The binder covers a surface of repressor protein CI made largely of β-strands, where open backbone edges and hydrophobic side chains lie among lysines and glutamates. The structures and binding outcomes described here are all computed predictions, and none comes from an experiment.

Target sequence: MKKTGETLKKIRKKNKITGEQLAELLDCSTQFIYSIESNKSKFPIKKLELIKNFINENDYSELLDAIKLDNESPILKEEKLKIKYIGQIKQKKIPFFPDIQASAGYGCLNEDETELEFIEVPEELAKPGNIAIRVFGESMEPEIKDGDTIVIETKCVECIKNKIIVVNYQGAVYLKKFVEEGNTCYLVSINPYYPRIKVLDKAELKVIGKLKGVMRYY

Starting binder, a 68-residue miniprotein: MTLSEALEILDRVLNEMVKKTGYGYILPYIPFEDGYDFYIEQDEDDEEIEEELKERIIESFKKKKAEQ

This is the structural model for those sequences.
Amino acid sequence: MKKTGETLKKIRKKNKITGEQLAELLDCSTQFIYSIESNKSKFPIKKLELIKNFINENDYSELLDAIKLDNESPILKEEKLKIKYIGQIKQKKIPFFPDIQASAGYGCLNEDETELEFIEVPEELAKPGNIAIRVFGESMEPEIKDGDTIVIETKCVECIKNKIIVVNYQGAVYLKKFVEEGNTCYLVSINPYYPRIKVLDKAELKVIGKLKGVMRYY
Amino acid sequence: MTLSEALEILDRVLNEMVKKTGYGYILPYIPFEDGYDFYIEQDEDDEEIEEELKERIIESFKKKKAEQ
Repeated sequence: MKKTGETLKKIRKKNKITGEQLAELLDCSTQFIYSIESNKSKFPIKKLELIKNFINENDYSELLDAIKLDNESPILKEEKLKIKYIGQIKQKKIPFFPDIQASAGYGCLNEDETELEFIEVPEELAKPGNIAIRVFGESMEPEIKDGDTIVIETKCVECIKNKIIVVNYQGAVYLKKFVEEGNTCYLVSINPYYPRIKVLDKAELKVIGKLKGVMRYY
Repeated sequence: MTLSEALEILDRVLNEMVKKTGYGYILPYIPFEDGYDFYIEQDEDDEEIEEELKERIIESFKKKKAEQ
């Protein structure tokens, strides 16, 4: 729901500024102002500073918030793909373990909080108990690459059938898909060049968490 | 379009934008049962480049769909 146009019009009228006066202030046509107010054109956010001295701080903040909300990147709707372009995604910090193998039972560590690292992730990924870890290796390519950071949910480790999980099995930490076939369980790589691992004793599986998201940096 | 195909397009476009601008990018994505949400964050506040990035991604996705 677009909010910029009605917000601009309300603030302009509250401050007794005509469309022509606002156009002069923003170095644009009066028609462009009315196209913004009807939500047919976007407000150029870099021009917002030009009106700062003509409206109070509350109105400025309200307009800024409306512009940022409306200028969020569009969603590509084809076949369940959504792309959001983000200067405005709220970020929150979660614990980050760059070497999960070396962290030795990270979910059970209580010894030294001074070594904790944190990473910023979108708030949707920052639920209590979520942690981030660095991915090493190619076994989950092409969907998860070496060097990616993944976010896993550690507080609910039930219902893992067909989920990508981080698990300690026989002393090693794996990032794999958990698959059940009859009475047998397997840890399966997305990369087909990696053989699946047959789970001989389910009691030996120590599920650390379920995959919730992937962060890739460029 | 598969997840792998979408990621290949995004990876290529984002690497091209890094080379062109020197800006950094973050691609968070959230898998769910029958789809994925992609988010893109540019580390510089440059609206012209953000619009160019959007256009490149849309055009690349359209081109890929037409080939299928």

At the start, the binder's first strand pairs with the target's C-terminal strand at Val214, Arg216 and Tyr218, while its first helix rests on target Glu143 and Tyr218. Its second strand and second helix meet the target between Leu76 and Ile86. Each variant is made from, and compared with, the best design so far, called the working design.

The first variant, Q42M, changes a second-strand glutamine that only grazes target Ile86. It is predicted to improve binding and becomes the working design. The binder shifts, and the Met42 backbone hydrogen-bonds to target Gly87 and Gln88. Binder Tyr36 now pairs with target Lys80 and Lys82, while binder Ile40 gives up its pairing with Lys84. The gain may come from this rearranged strand more than from any contact of the methionine side chain.

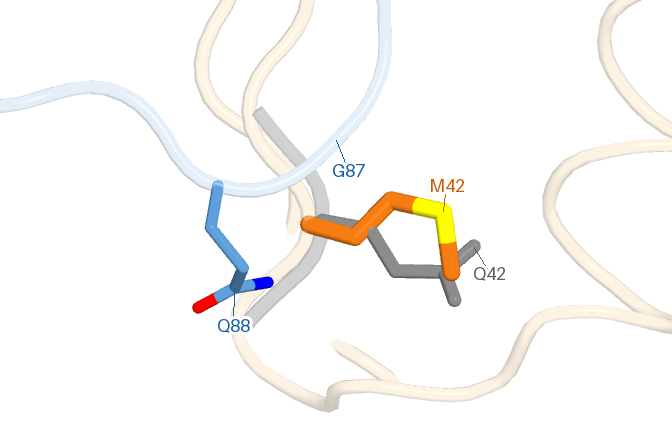
Q42M beside target Gly87 and Gln88, with the old side chain in gray, the new one in orange and target residues in blue. Only one of the repeated predictions is pictured each time, with dashes for its possible hydrogen bonds; only those that persist from model to model count as bonds in the text.

I30D/K65N replaces a first-strand isoleucine resting on target Leu125 and a second-helix lysine that forms a salt bridge with target Glu78. The variant ranks far worse. Asp30 and Asn65 only brush target Lys212 and Glu78, respectively, and the first strand slips out of register. Putting a charge against a leucine is a plausible cause, though the lost salt bridge may contribute.

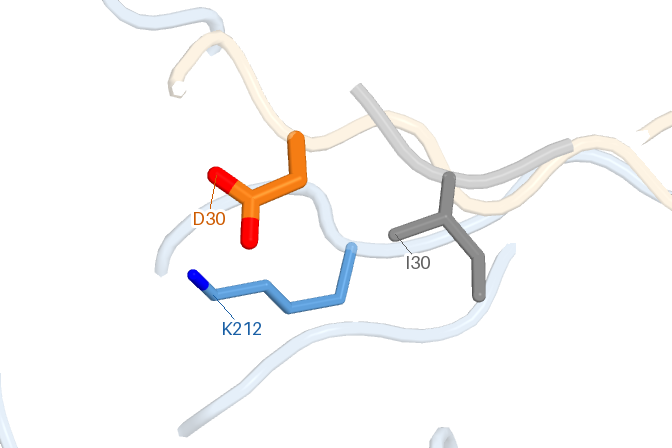
I30D with target Lys212.

In E47D/F61H, both in the second helix, the glutamate has no lasting target contact and the phenylalanine lies against target Leu76. Predicted binding is about the same, and the working design stays. Asp47 is also free of the target, while His61 settles against target Ile75 and Glu79, which may make up for the contact it leaves.

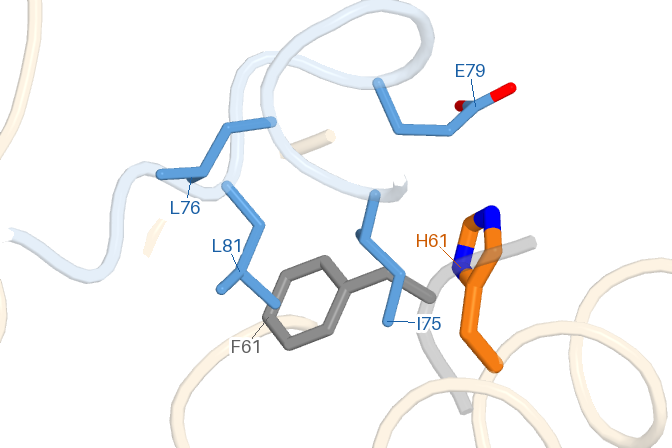
F61H among target Ile75, Leu76, Glu79 and Leu81.

D11E/P31D alters a first-helix aspartate, which forms a salt bridge with target Lys145 and a hydrogen bond with Tyr218, and a first-strand proline that skims target Leu211, Lys212 and Gly213. By the model, this variant is far less likely to bind. It has no reliable placement on the target. The longer glutamate may upset a closely fitted polar contact, or aspartate may suit the strand poorly.

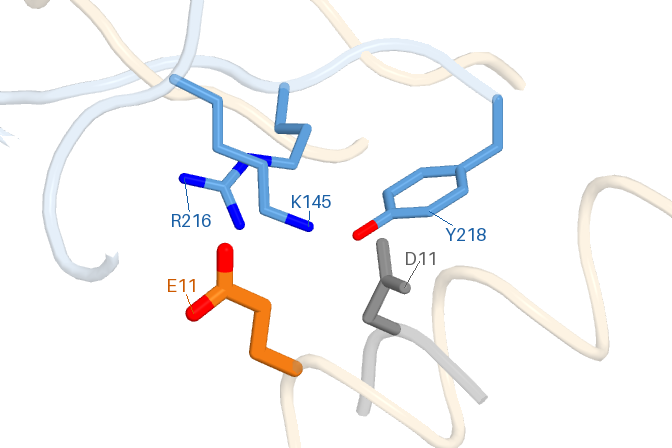
D11E with target Lys145, Arg216 and Tyr218.

P31I/E41Q changes the same lightly engaged proline, along with a second-strand glutamate that lies on target Ile89 and hydrogen-bonds to Gln91. The result is expected to be a stronger binder, and both mutations are carried forward. Ile31 packs against target Leu211 and Lys212 and makes a backbone hydrogen bond with the latter, while Gln41 keeps the glutamate's contacts. Binder Glu33 gains a salt bridge to target Lys163 as binder Lys65 loses its own. Unlike proline, isoleucine has a backbone NH and favors strands, so longer pairing is a likely explanation, although neither mutation is tested alone.

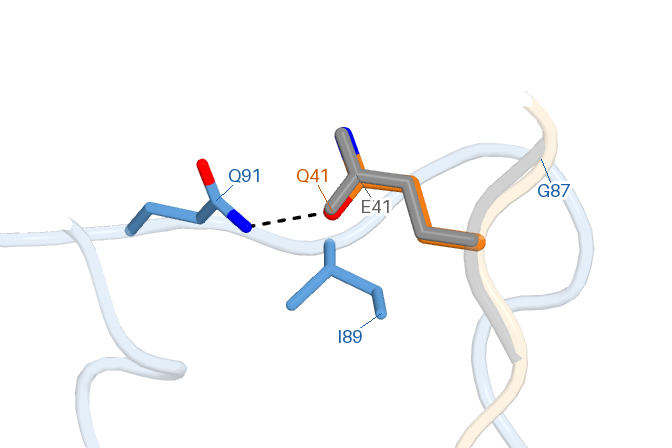
E41Q near target Gly87, Ile89 and Gln91.

D37E lengthens a second-strand aspartate that forms salt bridges with target Lys82 and Lys84. It is predicted to weaken binding greatly. The binder moves so that Glu37 pairs with a different target strand, at Lys212 and Val214, and binder Ile40 loses its backbone bond to target Gly87. Since the charge is unchanged, side-chain length or backbone preference probably matters here.

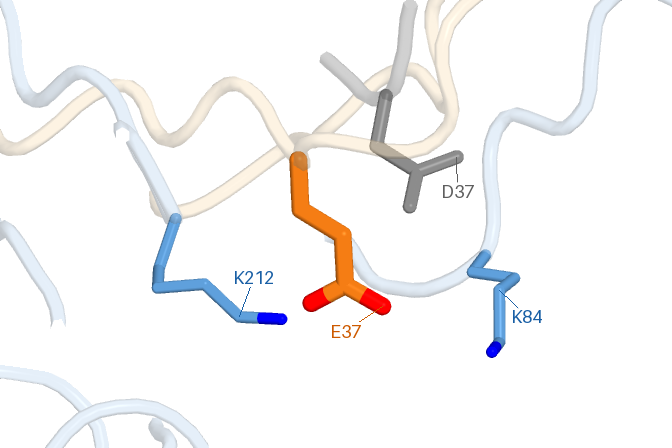
D37E with target Lys84 and Lys212.

F38L/I40E also falls in the second strand, where Phe38 pairs with the backbone of target Lys84, and Ile40 pairs with target Gly87 while leaning on Ile86. This pair ranks far worse, and the model finds no convincing complex. A carboxylate at a hydrophobic position could be costly, as could the loss of the aromatic ring.

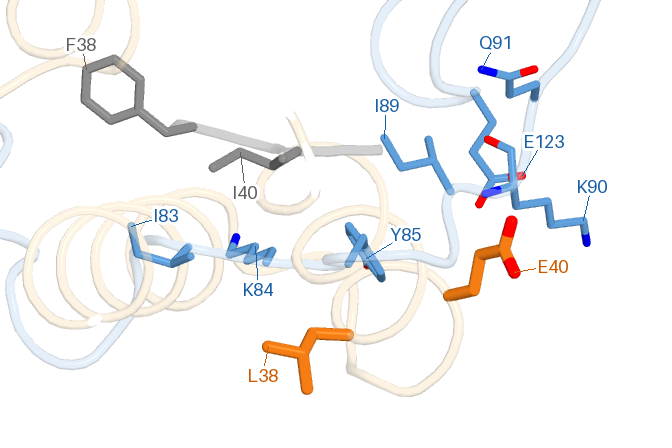
F38L/I40E amid target residues including Ile83, Lys84, Tyr85 and Ile89.

M1L/D34M changes two binder loop residues, neither in steady contact with the target. The variant is expected to be a much weaker binder. Its position on the target is uncertain, and the contacts do not explain why.

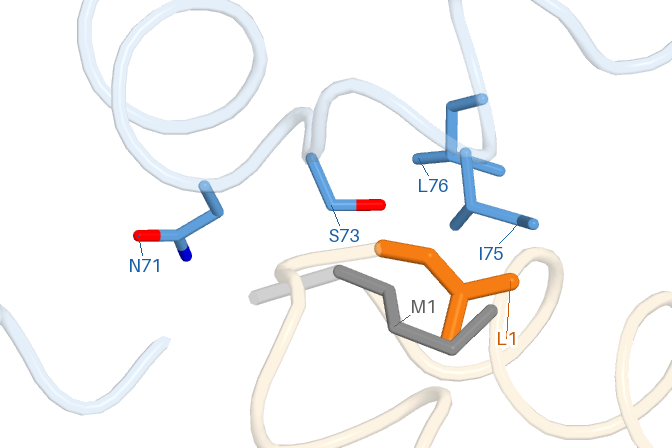
M1L with target Asn71, Ser73, Ile75 and Leu76.

M1H/K54V replaces that free N-terminal methionine and a second-helix lysine lying against target Ile86. Together they are predicted to impair binding. His1 finds no stable partner, and Val54 hardly reaches Ile86. The binder shifts, with its Ile49 taking over from Glu50 on that target residue and its Ile57 leaving target Ile83. The shorter valine, which is less suited to helices, may seat the second helix less well.

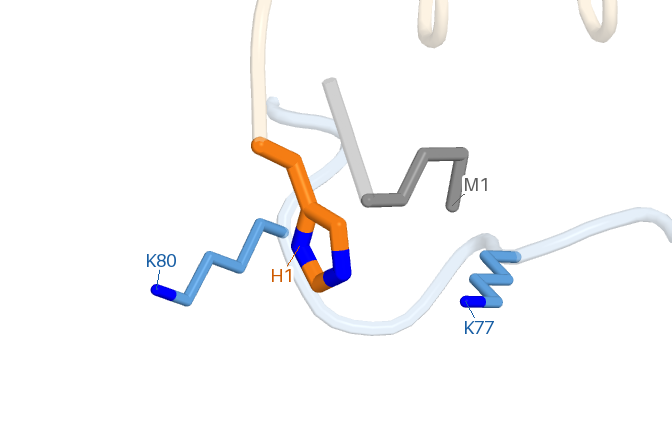
M1H with target Lys77 and Lys80.

In L7F/G35E, the first-helix leucine rests on target Glu143, and the second-strand glycine has no consistent target contact. The model makes this variant less likely to bind. Phe7 still meets Glu143, and Glu35 adds contact with target Lys80 and a salt bridge to Lys82. These contacts do not account for the decline; the cost may lie within the binder, in fitting a larger ring or losing glycine's flexibility.

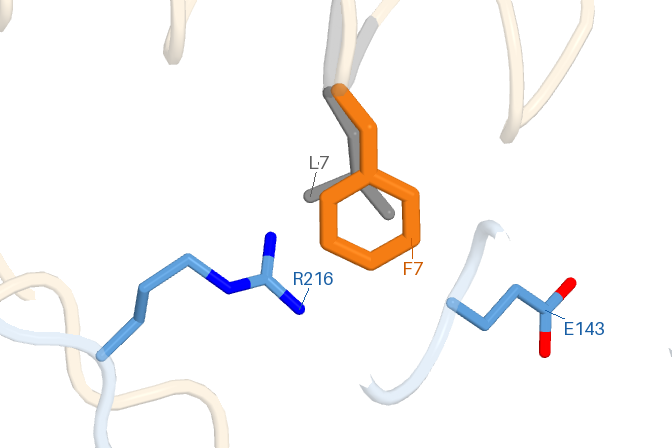
L7F beside target Glu143 and Arg216.

N15V/Y25W alters two partners of target Tyr218: the first-helix asparagine lies against it, and the first-strand tyrosine pairs with its backbone. Binding is predicted to weaken sharply, and no dependable bound arrangement emerges. A β-branched valine in the helix or a bulkier ring on the strand might disturb the fit around the target's C-terminus.

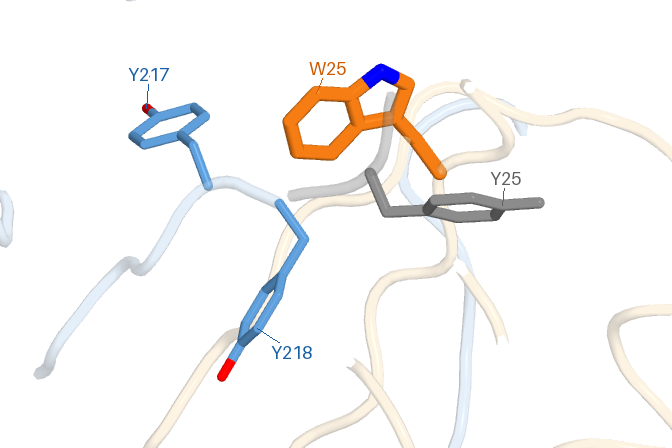
Y25W with target Tyr217 and Tyr218.

Y36Q/I40P replaces a second-strand tyrosine, by now only in light contact with target Lys82, and the isoleucine that meets target Ile86 and Gly87. It ranks far below the working design, with no trustworthy pose. Proline lacks the amide hydrogen used in strand pairing, which makes it the likelier culprit, though Gln36 cannot be cleared.

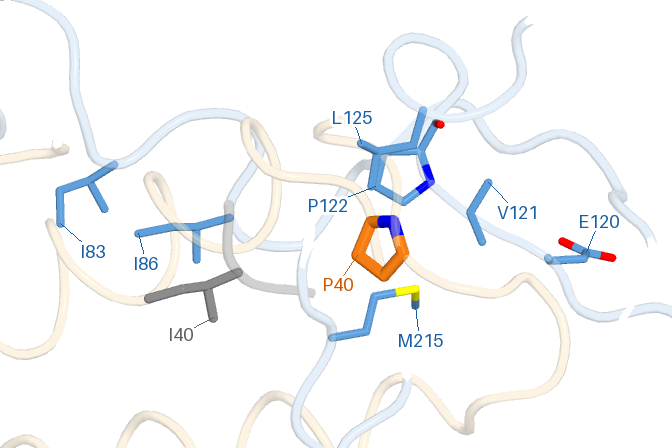
I40P with target residues including Ile83, Ile86, Pro122 and Leu125.

Y36I/Q41E changes the same tyrosine near target Lys82 and restores glutamate where Gln41 meets target Ile89 and Gln91. The ranking is essentially unchanged, and neither mutation is kept. Ile36 pairs with target Lys80 and Lys82 and touches Leu81, while Glu41 retains the glutamine's contacts. Position 41 seems to accept acid or amide, and added backbone bonds evidently do not guarantee a gain.

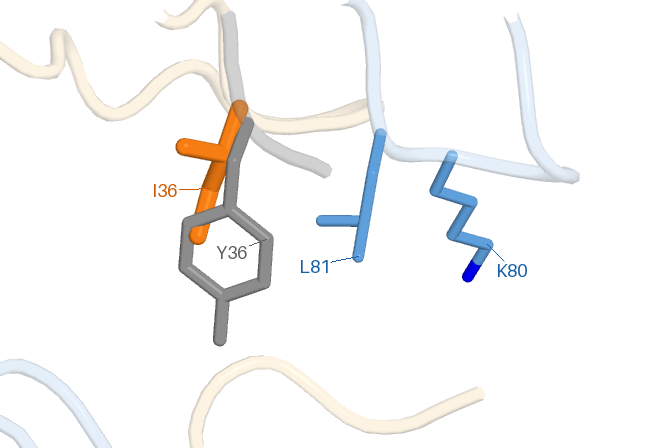
Y36I beside target Lys80 and Leu81.

L14R replaces a first-helix leucine that sits against target Tyr218. This single mutation is predicted to impair binding severely. The model cannot place the binder with confidence, probably because a long, charged side chain disrupts the nonpolar surface that receives the tyrosine.

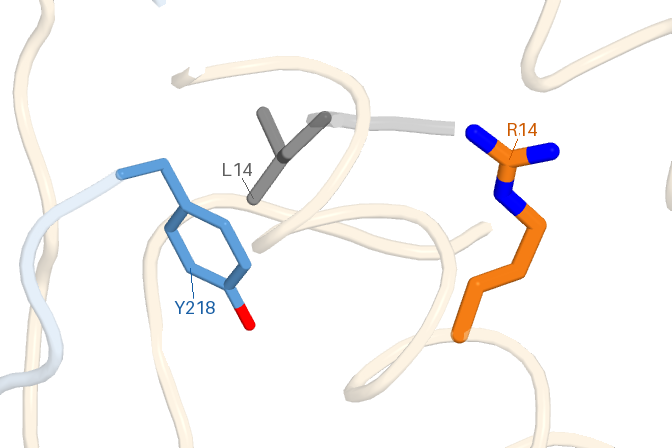
L14R with target Tyr218.

Y29F/I40V trims a residue in each strand. Tyr29 pairs with and lies against target Val214 and hydrogen-bonds to the Glu143 backbone, while Ile40 meets target Ile86 and Gly87. The variant is expected to bind about equally well and is not adopted. Phe29 loses the bond to Glu143 but holds on to Val214; Val40 keeps its contacts and adds pairing with target Tyr85. The hydroxyl appears dispensable here, and valine plausibly preserves the hydrophobic, strand-forming character that glutamate and proline would not.

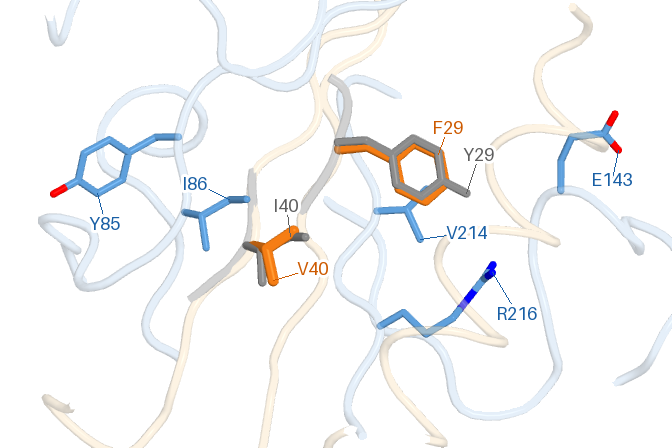
Y29F/I40V with target Tyr85, Ile86, Glu143, Val214 and Arg216.

M1R/E33K puts positive charges in place of the unengaged methionine and the loop glutamate that forms a salt bridge with target Lys163. By the model, the variant is much less likely to bind. Neither new residue makes a lasting target contact. Repulsion from this lysine-rich surface could be responsible, but every variant that changes Met1 ranks worse, so that position may share the blame.

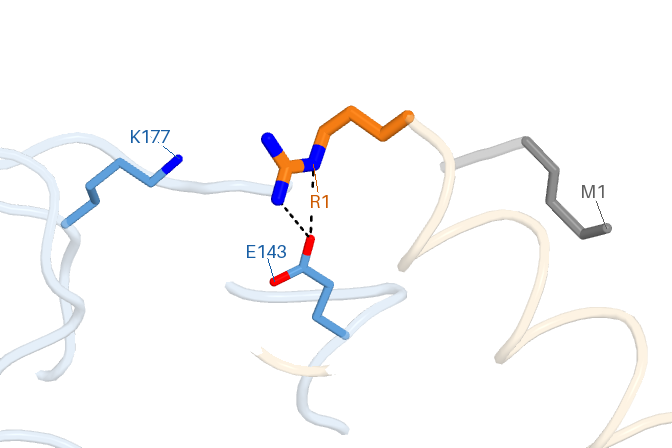
M1R with target Glu143 and Lys177.

P28F/F32K changes two first-strand residues, a proline lying on target Pro122 and Met215 and a phenylalanine with no regular target partner. The pair is predicted to strengthen binding and joins the working design. Phe28 keeps the proline's contacts and also reaches target Ile89, while Lys32 forms a salt bridge with target Glu124. Binder Tyr39 hydrogen-bonds to that glutamate too, although binder Asp37 brings a like charge close to it. Fuller packing and the new charge pair may both contribute. The bridge from binder Glu33 to target Lys163 disappears, suggesting that it is not essential.

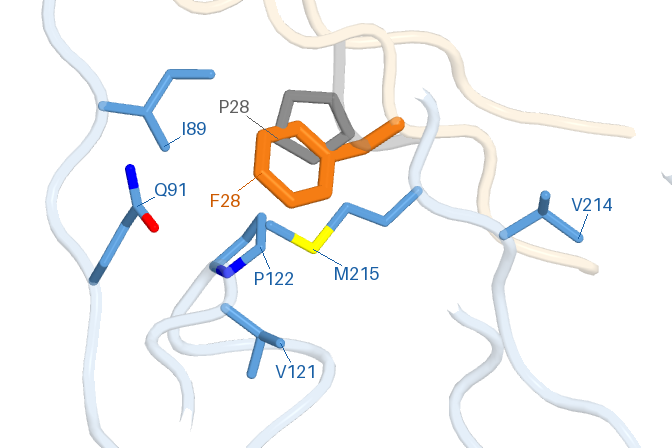
P28F among target residues including Ile89, Pro122 and Met215.

The best design overall carries P28F/P31I/F32K/E41Q/Q42M. It ranks far better than the starting binder, and its interface is predicted with confidence.

Final sequence: MTLSEALEILDRVLNEMVKKTGYGYILFYIIKEDGYDFYIQMDEDDEEIEEELKERIIESFKKKKAEQ

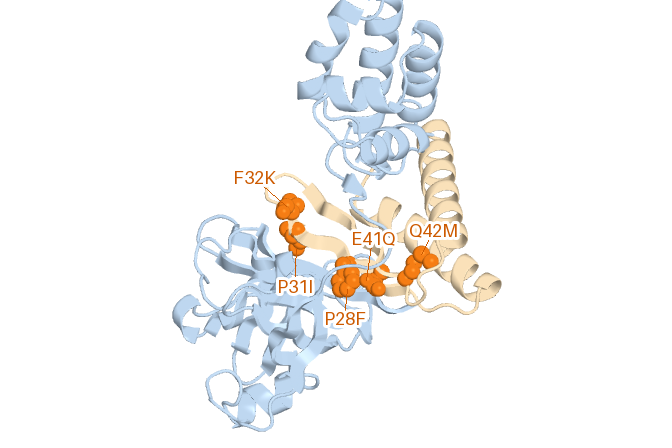
The final complex, with the target in pale blue, the binder in pale orange and side chains that differ from the start as orange spheres.

The predictions favor a binder that pairs with two target strands, using binder residues 25–31 along target Lys212–Tyr218 and binder residues 36–42 along target Lys80–Gly87. On the first strand they favor hydrophobic residues over the original prolines: Phe28 against target Pro122 and Met215, and Ile31 against Leu211, alongside Ile30 on Leu125 and with Lys32 facing Glu124. On the second they favor the short acid Asp37 beside target Lys84, retention of Phe38, isoleucine or valine at 40 against target Ile86, and methionine at 42. In the first helix, Asp11 meets target Lys145, and nonpolar Leu14 helps cradle target Tyr218.

The clearest things to avoid, each modelled alone, are arginine at binder position 14 and glutamate at 37. Paired mutations argue more tentatively against acids at 30, 31 or 40, proline within the pairing strands, added positive charge at 1 and 33, and reshaping the binder residues that surround target Tyr218.